A minibinder against archaeal Spt5

The starting design is a 76-residue minibinder that lays an edge strand and a helix against the archaeal transcription elongation factor Spt5. All structures and outcomes described here are computed, not measured in the laboratory.

Target sequence: MIFTVRTTVGREKTAIDSINVKVGGTSGPIKAVMSPAELKGYIFVEGDDEESIVEELRSVPHVKGLIRKPVDIEQLESFFTQKIEVVTFKEGDLVEVIGGPFKKEKAKVTRINDQKGEAKVELVDATVPIPITIKLDLLKKINN

Starting design: SYIYEIKSEEDKDGNRTITIRAEYNDGSFEEIEVKLPKGKKFKIKDAYIRIFKPEESSKIYKLPQKIIDKLRKLLQ

Computed backbone of the complex, before any changes:
Amino acid sequence: MIFTVRTTVGREKTAIDSINVKVGGTSGPIKAVMSPAELKGYIFVEGDDEESIVEELRSVPHVKGLIRKPVDIEQLESFFTQKIEVVTFKEGDLVEVIGGPFKKEKAKVTRINDQKGEAKVELVDATVPIPITIKLDLLKKINN
Amino acid sequence: SYIYEIKSEEDKDGNRTITIRAEYNDGSFEEIEVKLPKGKKFKIKDAYIRIFKPEESSKIYKLPQKIIDKLRKLLQ
């Protein structure tokens, strides 16, 4: 079971370290404690049950209390699932525009500006070759 | 058991560093440091996690080996 535990804002890591010292090993009711950086003043605790977690957290510095509603697995996924998508574009790549006024248009990359995070592209289907500068966030590669 | 931390930092010039560090009870550690040039698009979620019971803990908050391998490829 996983519960949300309130902490002093800015002391989330300190609270986890204090729990680590108090627990000391692997024989207690707590399986893991976790602090996502995007959530301030709260940590998640996985353990056997609510009552055993509350007792283990008693007198831990910076712990303010446990929220008695168990955390849904989907809420945890939003905080901890890593999606590392590194997209490297180069000249000659075929791309699709996924936003802005040219959404769904296909284009060929003619130049990359890595410092600005932009690309110059030319629409594939245009009758006149028009160079367009588009942020890399608005492009996706087309692989044949 | 171990503690692991995922940390990303950006300097004043926009250079980004991702550090993943695992520290074990015997004081040993493993660390991956990835330095990305400007203009590379990626996203990672910073976290600090203590895992007391690795075999009983949910996998949702663990870092899969596939993600570690992907980060190592960015060093090349």
């Amino acid at each position: 079971m996983i519960f949300t535990v309130r902490t002093t804002v800015g002391r989330e890591k300190t609270a986890i370290d204090s729990i680590n010292v108090k627990v000391g090993g692997t024989s207690g009711p707590i399986k893991a404690v976790m602090s996502p950086a995007e959530l301030k003043g709260y940590i998640f605790v996985e353990g056997d049950d609510e009552e055993s977690i509350v007792e283990e957290l008693r007198s831990v510095p910076h712990v303010k209390g446990l929220i008695r509603k168990p955390v849904d697995i989907e809420q945890l996924e939003s905080f901890f699932t890593q999606k590392i998508e590194v997209v490297t574009f180069k000249e000659g790549d075929l791309v699709e525009v996924i936003g802005g006024p040219f959404k769904k248009e296909k284009a060929k990359v003619t130049r990359i500006n890595d410092q600005k995070g932009e690309a110059k592209v030319e629409l594939v289907d245009a009758t006149v070759p028009i160079p367009i500068t588009i942020k890399l966030d608005l492009l996706k590669k087309i692989n044949n | 058991s171990y503690i692991y931390e995922i940390k990303s930092e950006e300097d004043k010039d926009g250079n980004r560093t991702i550090t993943i560090r695992a520290e074990y009870n015997d004081g040993s550690f493993e660390e991956i440091e990835v330095k990305l040039p400007k203009g590379k698009k990626f996203k990672i979620k910073d976290a600090y996690i203590r895992i007391f019971k690795p075999e009983e803990s949910s996998k949702i908050y663990k870092l899969p080996q596939k993600i570690i391998d992907k980060l190592r490829k960015l060093l090349q």

Residues belong to the binder unless labelled as the target's. The fourth strand and its flanking loops, from Asp46 to Lys53, form backbone hydrogen bonds with target Ala37, Ser35, Val33 and Lys31. On one face, Tyr48, Arg50 and Phe52 meet the target helix spanning Lys13 to Val23. On the other, Ala47, Ile49 and Tyr61 cover a hydrophobic patch around target Met34 and Phe80. The binder's helix continues toward target Ile84 and Val86.

1. Predicted binding strength for the design with p.Lys53Arg, p.Glu56Tyr and p.Lys70Leu is far lower than for the starting design. Lys53 lies against target Thr26 and Lys31 and hydrogen-bonds to the backbone of target Gly28; Glu56 also meets target Lys31, while Lys70 only grazes target Ile84. The variant cannot be placed reliably. Bulkier loop residues may fit poorly here, but no substitution is isolated.

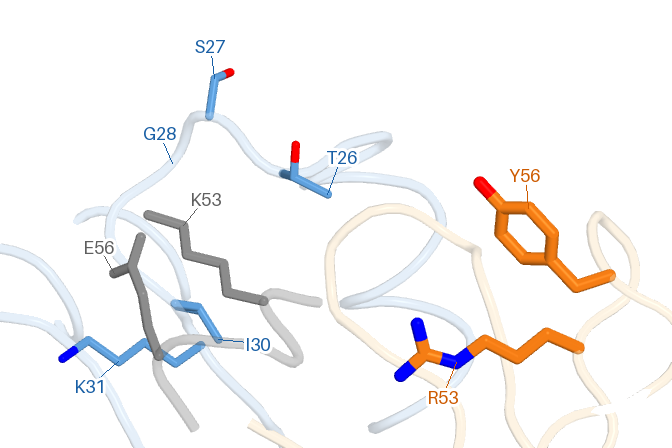
Close-up of p.Lys53Arg and p.Glu56Tyr on the earlier pose, with old side chains gray, new ones orange, and target residues, including Thr26, Gly28 and Lys31, blue. The close-ups each come from a single predicted structure, whose polar contacts are dashed; the text follows the consensus of the predictions, so the two can differ.

2. Together, p.Glu5Ile, p.Lys53Leu and p.Leu74Asp are expected to weaken binding greatly. Isoleucine cannot keep the first strand's salt bridge to target Lys13, leucine has no side-chain donor for target Gly28, and aspartate puts charge where the helix touched target Val86. Any of these could matter, as no dependable complex emerges.

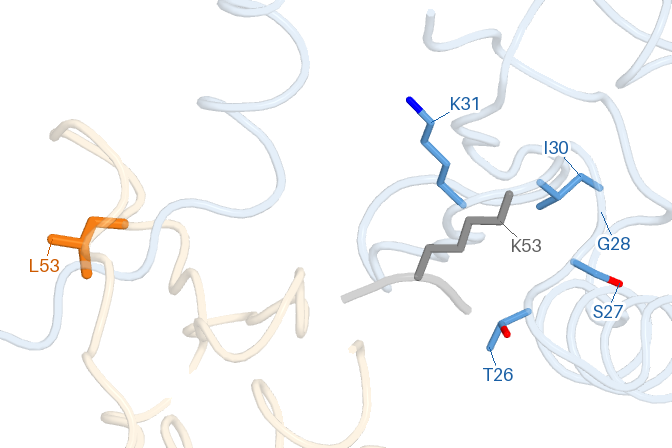
p.Lys53Leu on the earlier pose, near target Thr26, Gly28 and Lys31.

3. With p.Ser8Thr, p.Phe29Lys and p.Arg50Val, the modelled affinity of the binder for the target rises. Strand positions 8 and 29 make no lasting target contact before or after. Val50 gives up arginine's hydrogen bond to target Asn20 but still rests on that residue, keeps its backbone pairing with target Val33 and reaches target Ile16. Valine favors strands and plausibly suits this partly hydrophobic spot, although its contribution is not isolated. Lys45 also gains a backbone bond to target Phe80, and Leu63 meets target Met34. All three substitutions are carried forward in the running best.

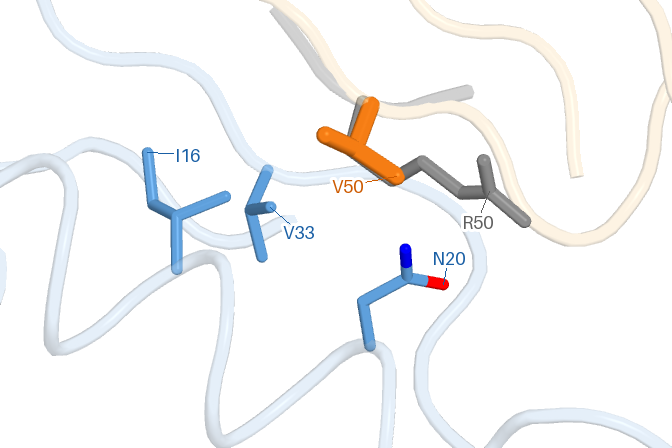
p.Arg50Val with target Ile16, Asn20 and Val33.

4. For the design with p.Glu33Ser, p.Lys40Tyr and p.Asp46Ser, computed affinity falls steeply relative to the running best. Only Asp46, just before the fourth strand, had a steady contact, a backbone bond to target Ala37. Serine could in principle keep that bond, and the variant's placement is uncertain, so the contacts do not explain the loss.

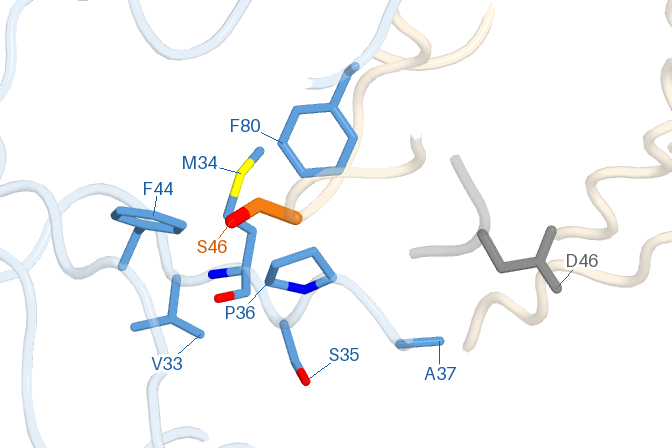
p.Asp46Ser on the earlier pose, near target Ser35, Pro36 and Ala37.

5. Predicted binding with p.Ile49Trp, p.Ile51Asp, p.Ser58Gly and p.Ile67Gln is much weaker than for the running best. Ile49 rests on target Met34 and Ser58 hydrogen-bonds to target Glu46, whereas Ile51 and Ile67 only brush the target. No clear binding mode results. Tryptophan may crowd the patch, aspartate may unsettle the pairing strand, and glycine lacks serine's hydroxyl.

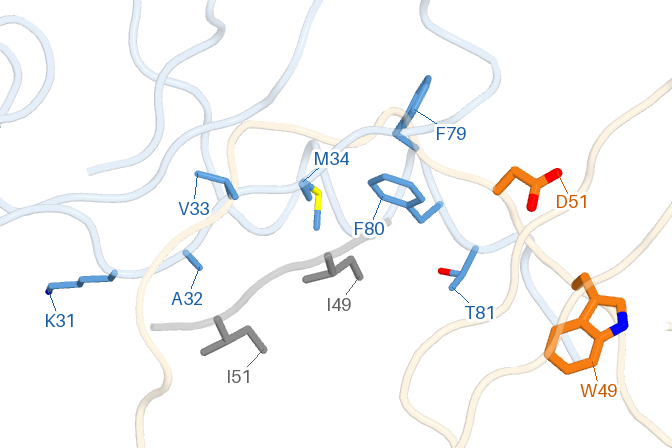
p.Ile49Trp and p.Ile51Asp on the earlier pose, near target Ala32, Met34 and Phe80.

6. The substitutions p.Lys45Asn, p.Tyr48Arg, p.Ile60Lys and p.Leu74Phe are predicted to weaken binding sharply. Asn45 loses a salt bridge to target Glu38. Arg48 forms one with target Asp17, but leaves target Ile16 and brings positive charge near target Lys13. Ile60, early in the helix, nestled among target Ile2, Ala32, Met34 and Leu76; Lys60 holds no steady contact, and neighboring bonds to target Glu46 disappear. Position 74 is disengaged in both designs. Putting charges at largely hydrophobic contacts is a likely cost.

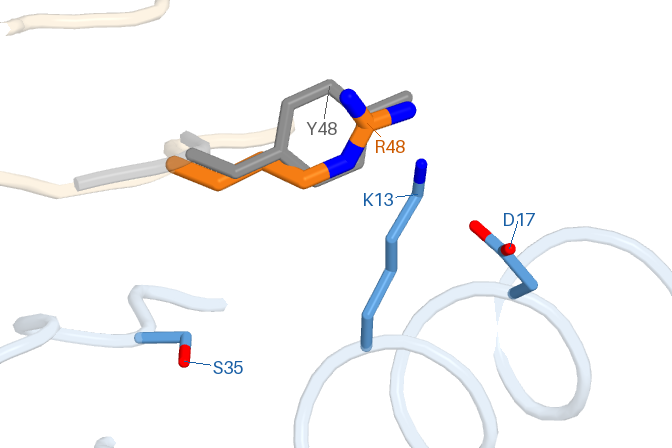
p.Tyr48Arg with target Lys13, Asp17 and Ser35, the old binder overlaid on the new pose.

7. With p.Ile49Met, p.Val50Leu, p.Ile51Gln and p.Ile60Lys, modelled affinity drops a long way. Consecutive beta-branched residues leave the strand that meets target Met34, Ile16 and Asn20, perhaps making it less ready to pair. Lysine again replaces the well-enclosed Ile60. Both explanations are tentative, because the new complex is poorly defined.

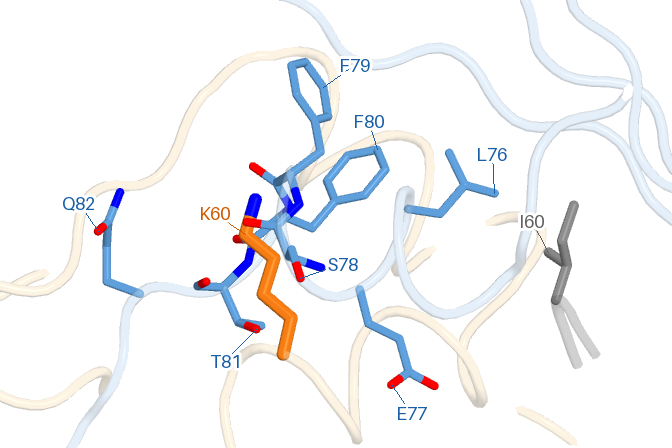
p.Ile60Lys on the earlier pose, with target Leu76 through Gln82.

8. For the design with p.Lys41Tyr, p.Ile49Leu and p.Val50Ser, computed affinity falls relative to the running best. Loop position 41, previously only skimming the target, now pairs its backbone with target Val87 and touches target Asp137. Leu49 keeps target Met34 and adds target Phe80. Ser50 hydrogen-bonds to target Asn20 but leaves target Ile16, and the bonds from Lys45 to target Phe80 and Ser58 to target Glu46 vanish. These central losses apparently outweigh the gains.

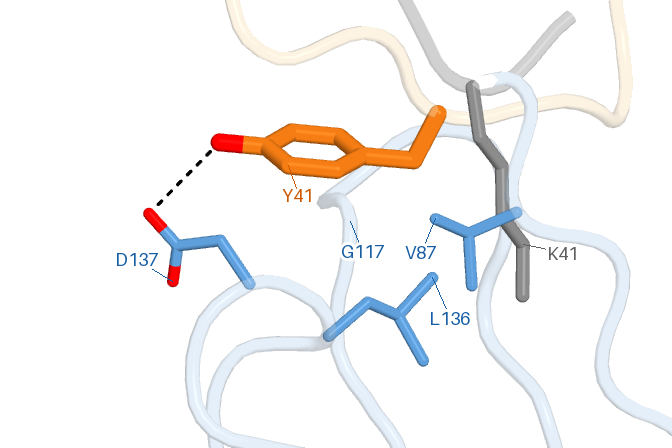
p.Lys41Tyr with target Val87 and Asp137, the old binder overlaid on the new pose.

9. Predicted binding strength for the p.Lys45Ser variant is far below that of the running best. Lys45, in the loop before the fourth strand, pairs its charge with target Glu38 and lies along target Phe79 and Phe80. Serine has neither the charge nor the length, which may matter in this design, though there is no trustworthy model of its contacts.

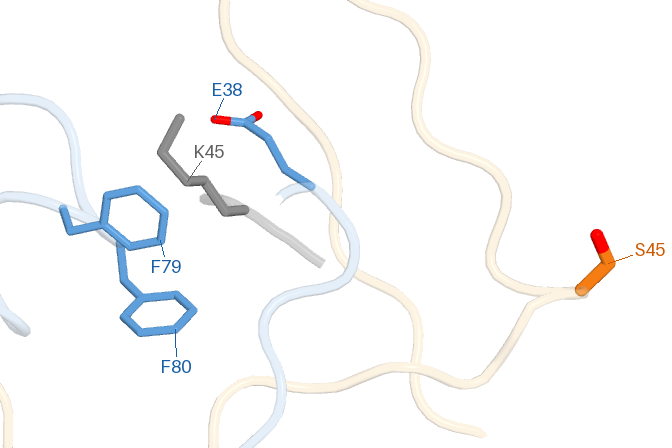
p.Lys45Ser on the earlier pose, with target Glu38, Phe79 and Phe80.

10. Combining p.Lys45Phe, p.Lys53Met and p.Lys59Tyr is expected to weaken binding severely. The new side chains cannot supply the salt bridge to target Glu38 or a bond to target Gly28, and a ring replaces Lys59 where the helix meets target Glu46 and Ile73. Lost polar contacts may contribute, but the variant finds no convincing position on the target.

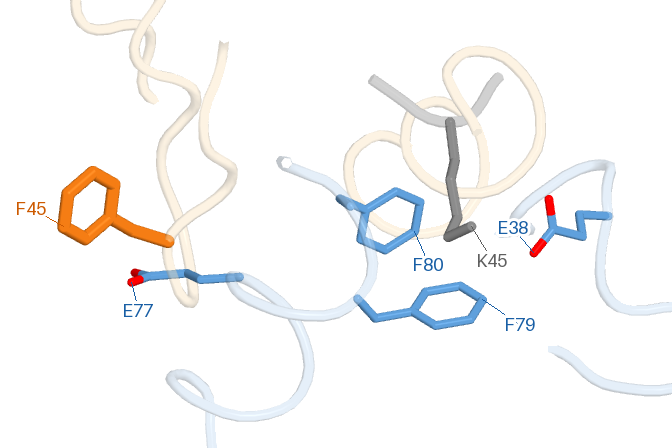
p.Lys45Phe on the earlier pose, near target Glu38, Phe79 and Phe80.

11. With p.Lys53Tyr, p.Lys66Arg and p.Lys70Tyr, the binder's modelled affinity falls heavily. In the helix, arginine could in principle preserve the salt bridge from Lys66 to target Glu77, and Lys70 hardly reaches target Thr81. Suspicion therefore rests on the ring at position 53, beside target Gly28 and Lys31, although the new geometry is too uncertain to confirm this.

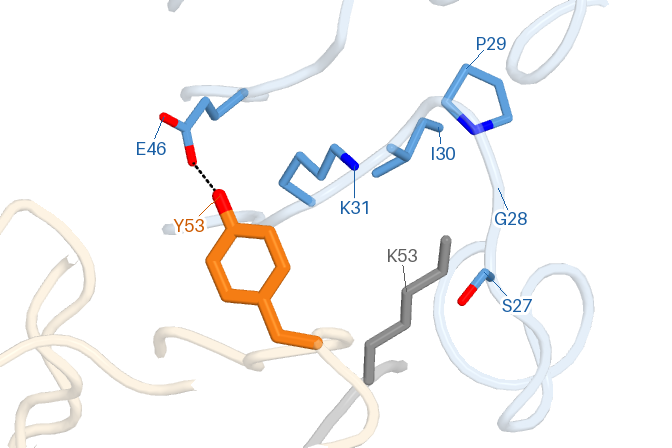
p.Lys53Tyr with target Ser27 through Lys31 and target Glu46.

12. For the p.Lys40Tyr variant, computed affinity falls far below that of the running best. Lys40 sits in a loop without a steady target partner, and the tyrosine design has no reliable bound arrangement. This substitution alone suffices for a large loss in this background, for reasons the contacts do not reveal.

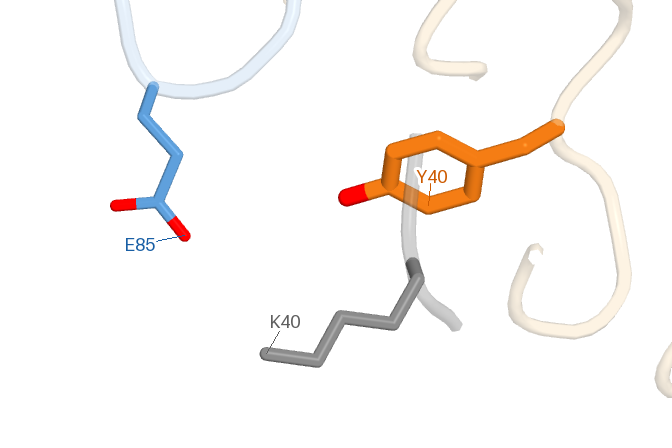
p.Lys40Tyr on the earlier pose, near target Glu85.

13. Predicted binding with p.Ile51Leu, p.Lys53Leu and p.Lys59Gln is much weaker than for the running best. Ile51 lightly touches target Lys31 and Ala32, Lys53 bonds to target Gly28 and Lys31, and Lys59 leans on target Ile73. The new contacts cannot be assigned. Replacing Lys53 again accompanies a large loss, suggesting that lysine suits this end of the strand, though it never changes alone.

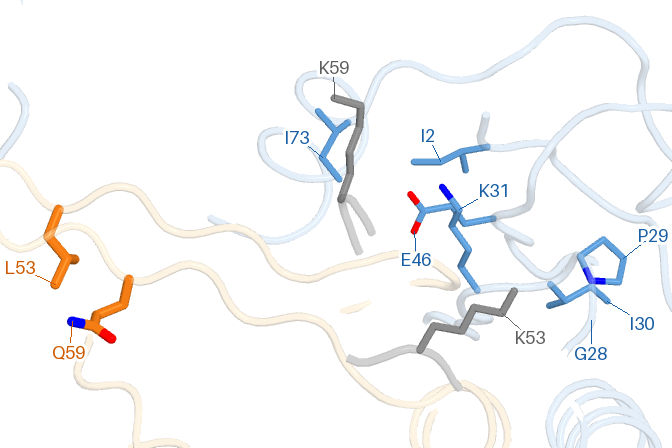
p.Lys53Leu and p.Lys59Gln on the earlier pose, near target Gly28, Lys31, Glu46 and Ile73.

14. Together, p.Ser1His, p.Tyr48Asn, p.Val50Leu and p.Lys59Tyr are predicted to weaken binding greatly. Asn48 keeps the backbone bond to target Ser35 but loses tyrosine's packing against target Lys13, Ile16 and Asp17, and its hydrogen bond to that aspartate. His1 drops the amino-terminal residue's bond to target Asn20, and Tyr59 touches target Glu46 without the former backbone bond. Leu50 retains valine's contacts, although Phe52 slips off target Ala32 and Val33. Uncovering the target helix probably accounts for part of the loss.

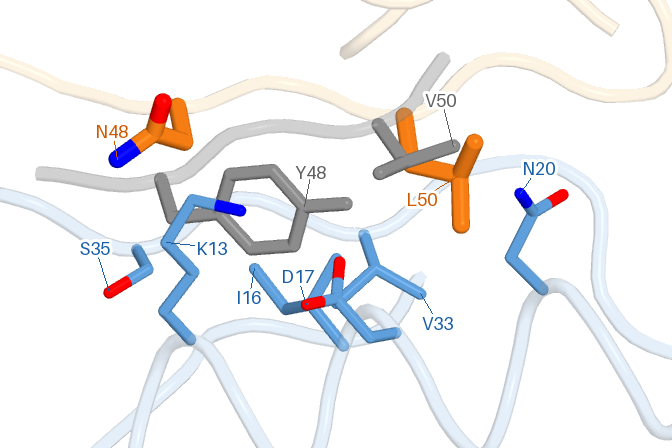
p.Tyr48Asn and p.Val50Leu with target Lys13, Ile16, Asp17 and Asn20.

15. With p.Pro64Ile, the modelled affinity of the binder for the target rises. Neither residue has a steady target contact, and Ile60 and Leu63 lose touch with target Ile2 and Met34 respectively, so contacts do not explain the gain. Position 64 lies in the helix, where proline cannot donate a backbone hydrogen bond; isoleucine may let the helix settle more favorably. This design becomes the running best.

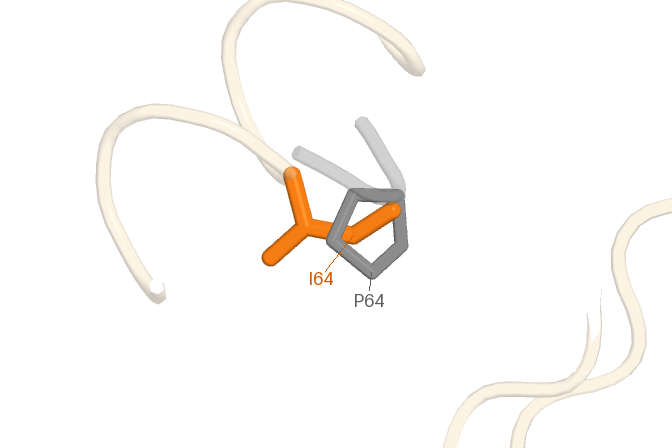
p.Pro64Ile, with no target residue near enough to be drawn.

16. For p.Lys45Ser, now alongside Ile64, computed affinity stays about level with the running best. Serine trades the salt bridge with target Glu38 for a hydrogen bond, still touches target Phe79 and Phe80, and moves its backbone bond from the latter to the former. The same substitution was very costly in design 9, so Ile64 appears to make the interface more tolerant. Lys45 is retained.

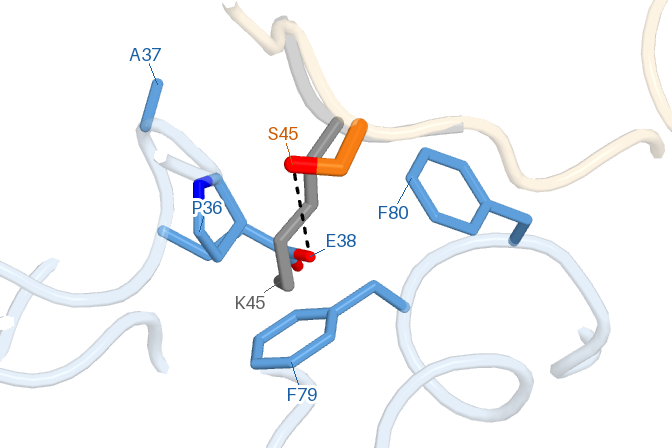
p.Lys45Ser with target Glu38, Phe79 and Phe80, the old binder overlaid on the new pose.

17. Predicted binding strength with p.Lys40Tyr, p.Ala47Met, p.Ile67Ala and p.Lys70Ile is higher than for the running best. Ala47 touched only target Phe80, whereas Met47 also reaches target Met34, Pro36 and Phe79, plausibly filling hydrophobic space beside the strand. Tyr40, damaging in design 12, now lies on target Val86 and Thr88. In the helix, Ala67 largely withdraws from target Phe80 and Thr81, Ile70 grazes target Gln82 and Ile84, and Lys66 loses its salt bridge to target Glu77. Credit belongs to the group, and all four substitutions are carried forward.

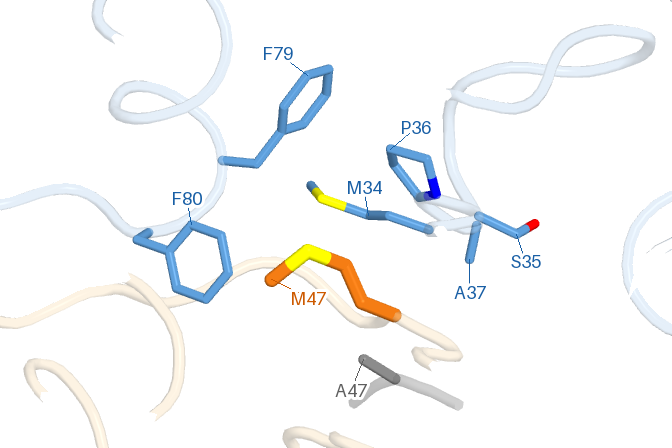
p.Ala47Met with target Met34, Pro36, Phe79 and Phe80.

18. The substitutions p.Ser1His, p.Lys43Thr and p.Tyr48Val are expected to weaken binding. His1 loses the bond to target Asn20, and loop residue Thr43 only skims target Thr81, where lysine rested. Val48 preserves backbone pairing with target Ser35 but no longer covers target Lys13, Ile16 and Asp17. Glu5 also parts from target Lys13, and Val50 from target Ile16. Valine seems too short to span the gap from position 48 to the target helix.

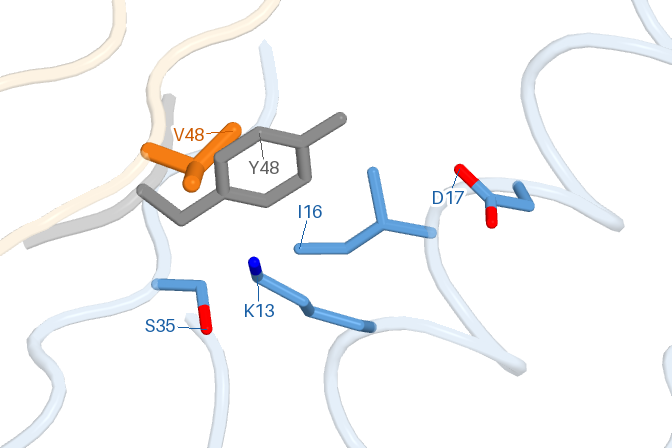
p.Tyr48Val with target Lys13, Ile16, Asp17 and Ser35.

The overall best is design 17, which carries p.Ser8Thr, p.Phe29Lys, p.Lys40Tyr, p.Ala47Met, p.Arg50Val, p.Pro64Ile, p.Ile67Ala and p.Lys70Ile. It is predicted to bind far better than the starting design, and its interface is modelled with confidence.

Final design: SYIYEIKTEEDKDGNRTITIRAEYNDGSKEEIEVKLPKGYKFKIKDMYIVIFKPEESSKIYKLIQKAIDILRKLLQ

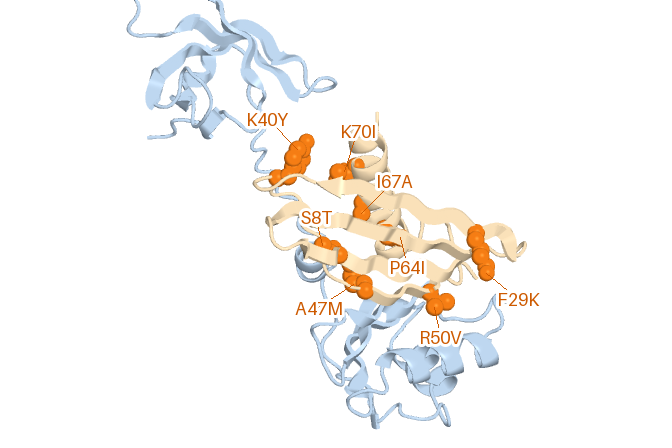
The whole final complex, with the target pale blue, the binder pale orange, and side chains that differ from the start as orange spheres.

The predictions favor a binder that pairs an edge strand with target Lys31 through Ala37 and covers the surfaces on both sides. Toward the target helix, they favor tyrosine at 48, offering a ring and a hydrogen bond to target Asp17, and a compact hydrophobic residue at 50. Phe52, never varied, packs broadly around target Ile19 and Val23. Toward target Met34 and Phe80, the favored surface is nonpolar, formed by Met47, Ile49, Ile60 and Leu63, with isoleucine preferred to proline at 64. Polar contacts line the rim: Glu5 to target Lys13, Lys45 to target Glu38, Lys53 to target Gly28, and Ser58 to target Glu46.

The predictions argue against charge at 60, a short or positive side chain at 48, and replacement of Ile51 or Lys53, although that evidence comes from combined substitutions. Serine at 45 and tyrosine at 40 depend on their background, and are tolerated only in designs that already carry Ile64.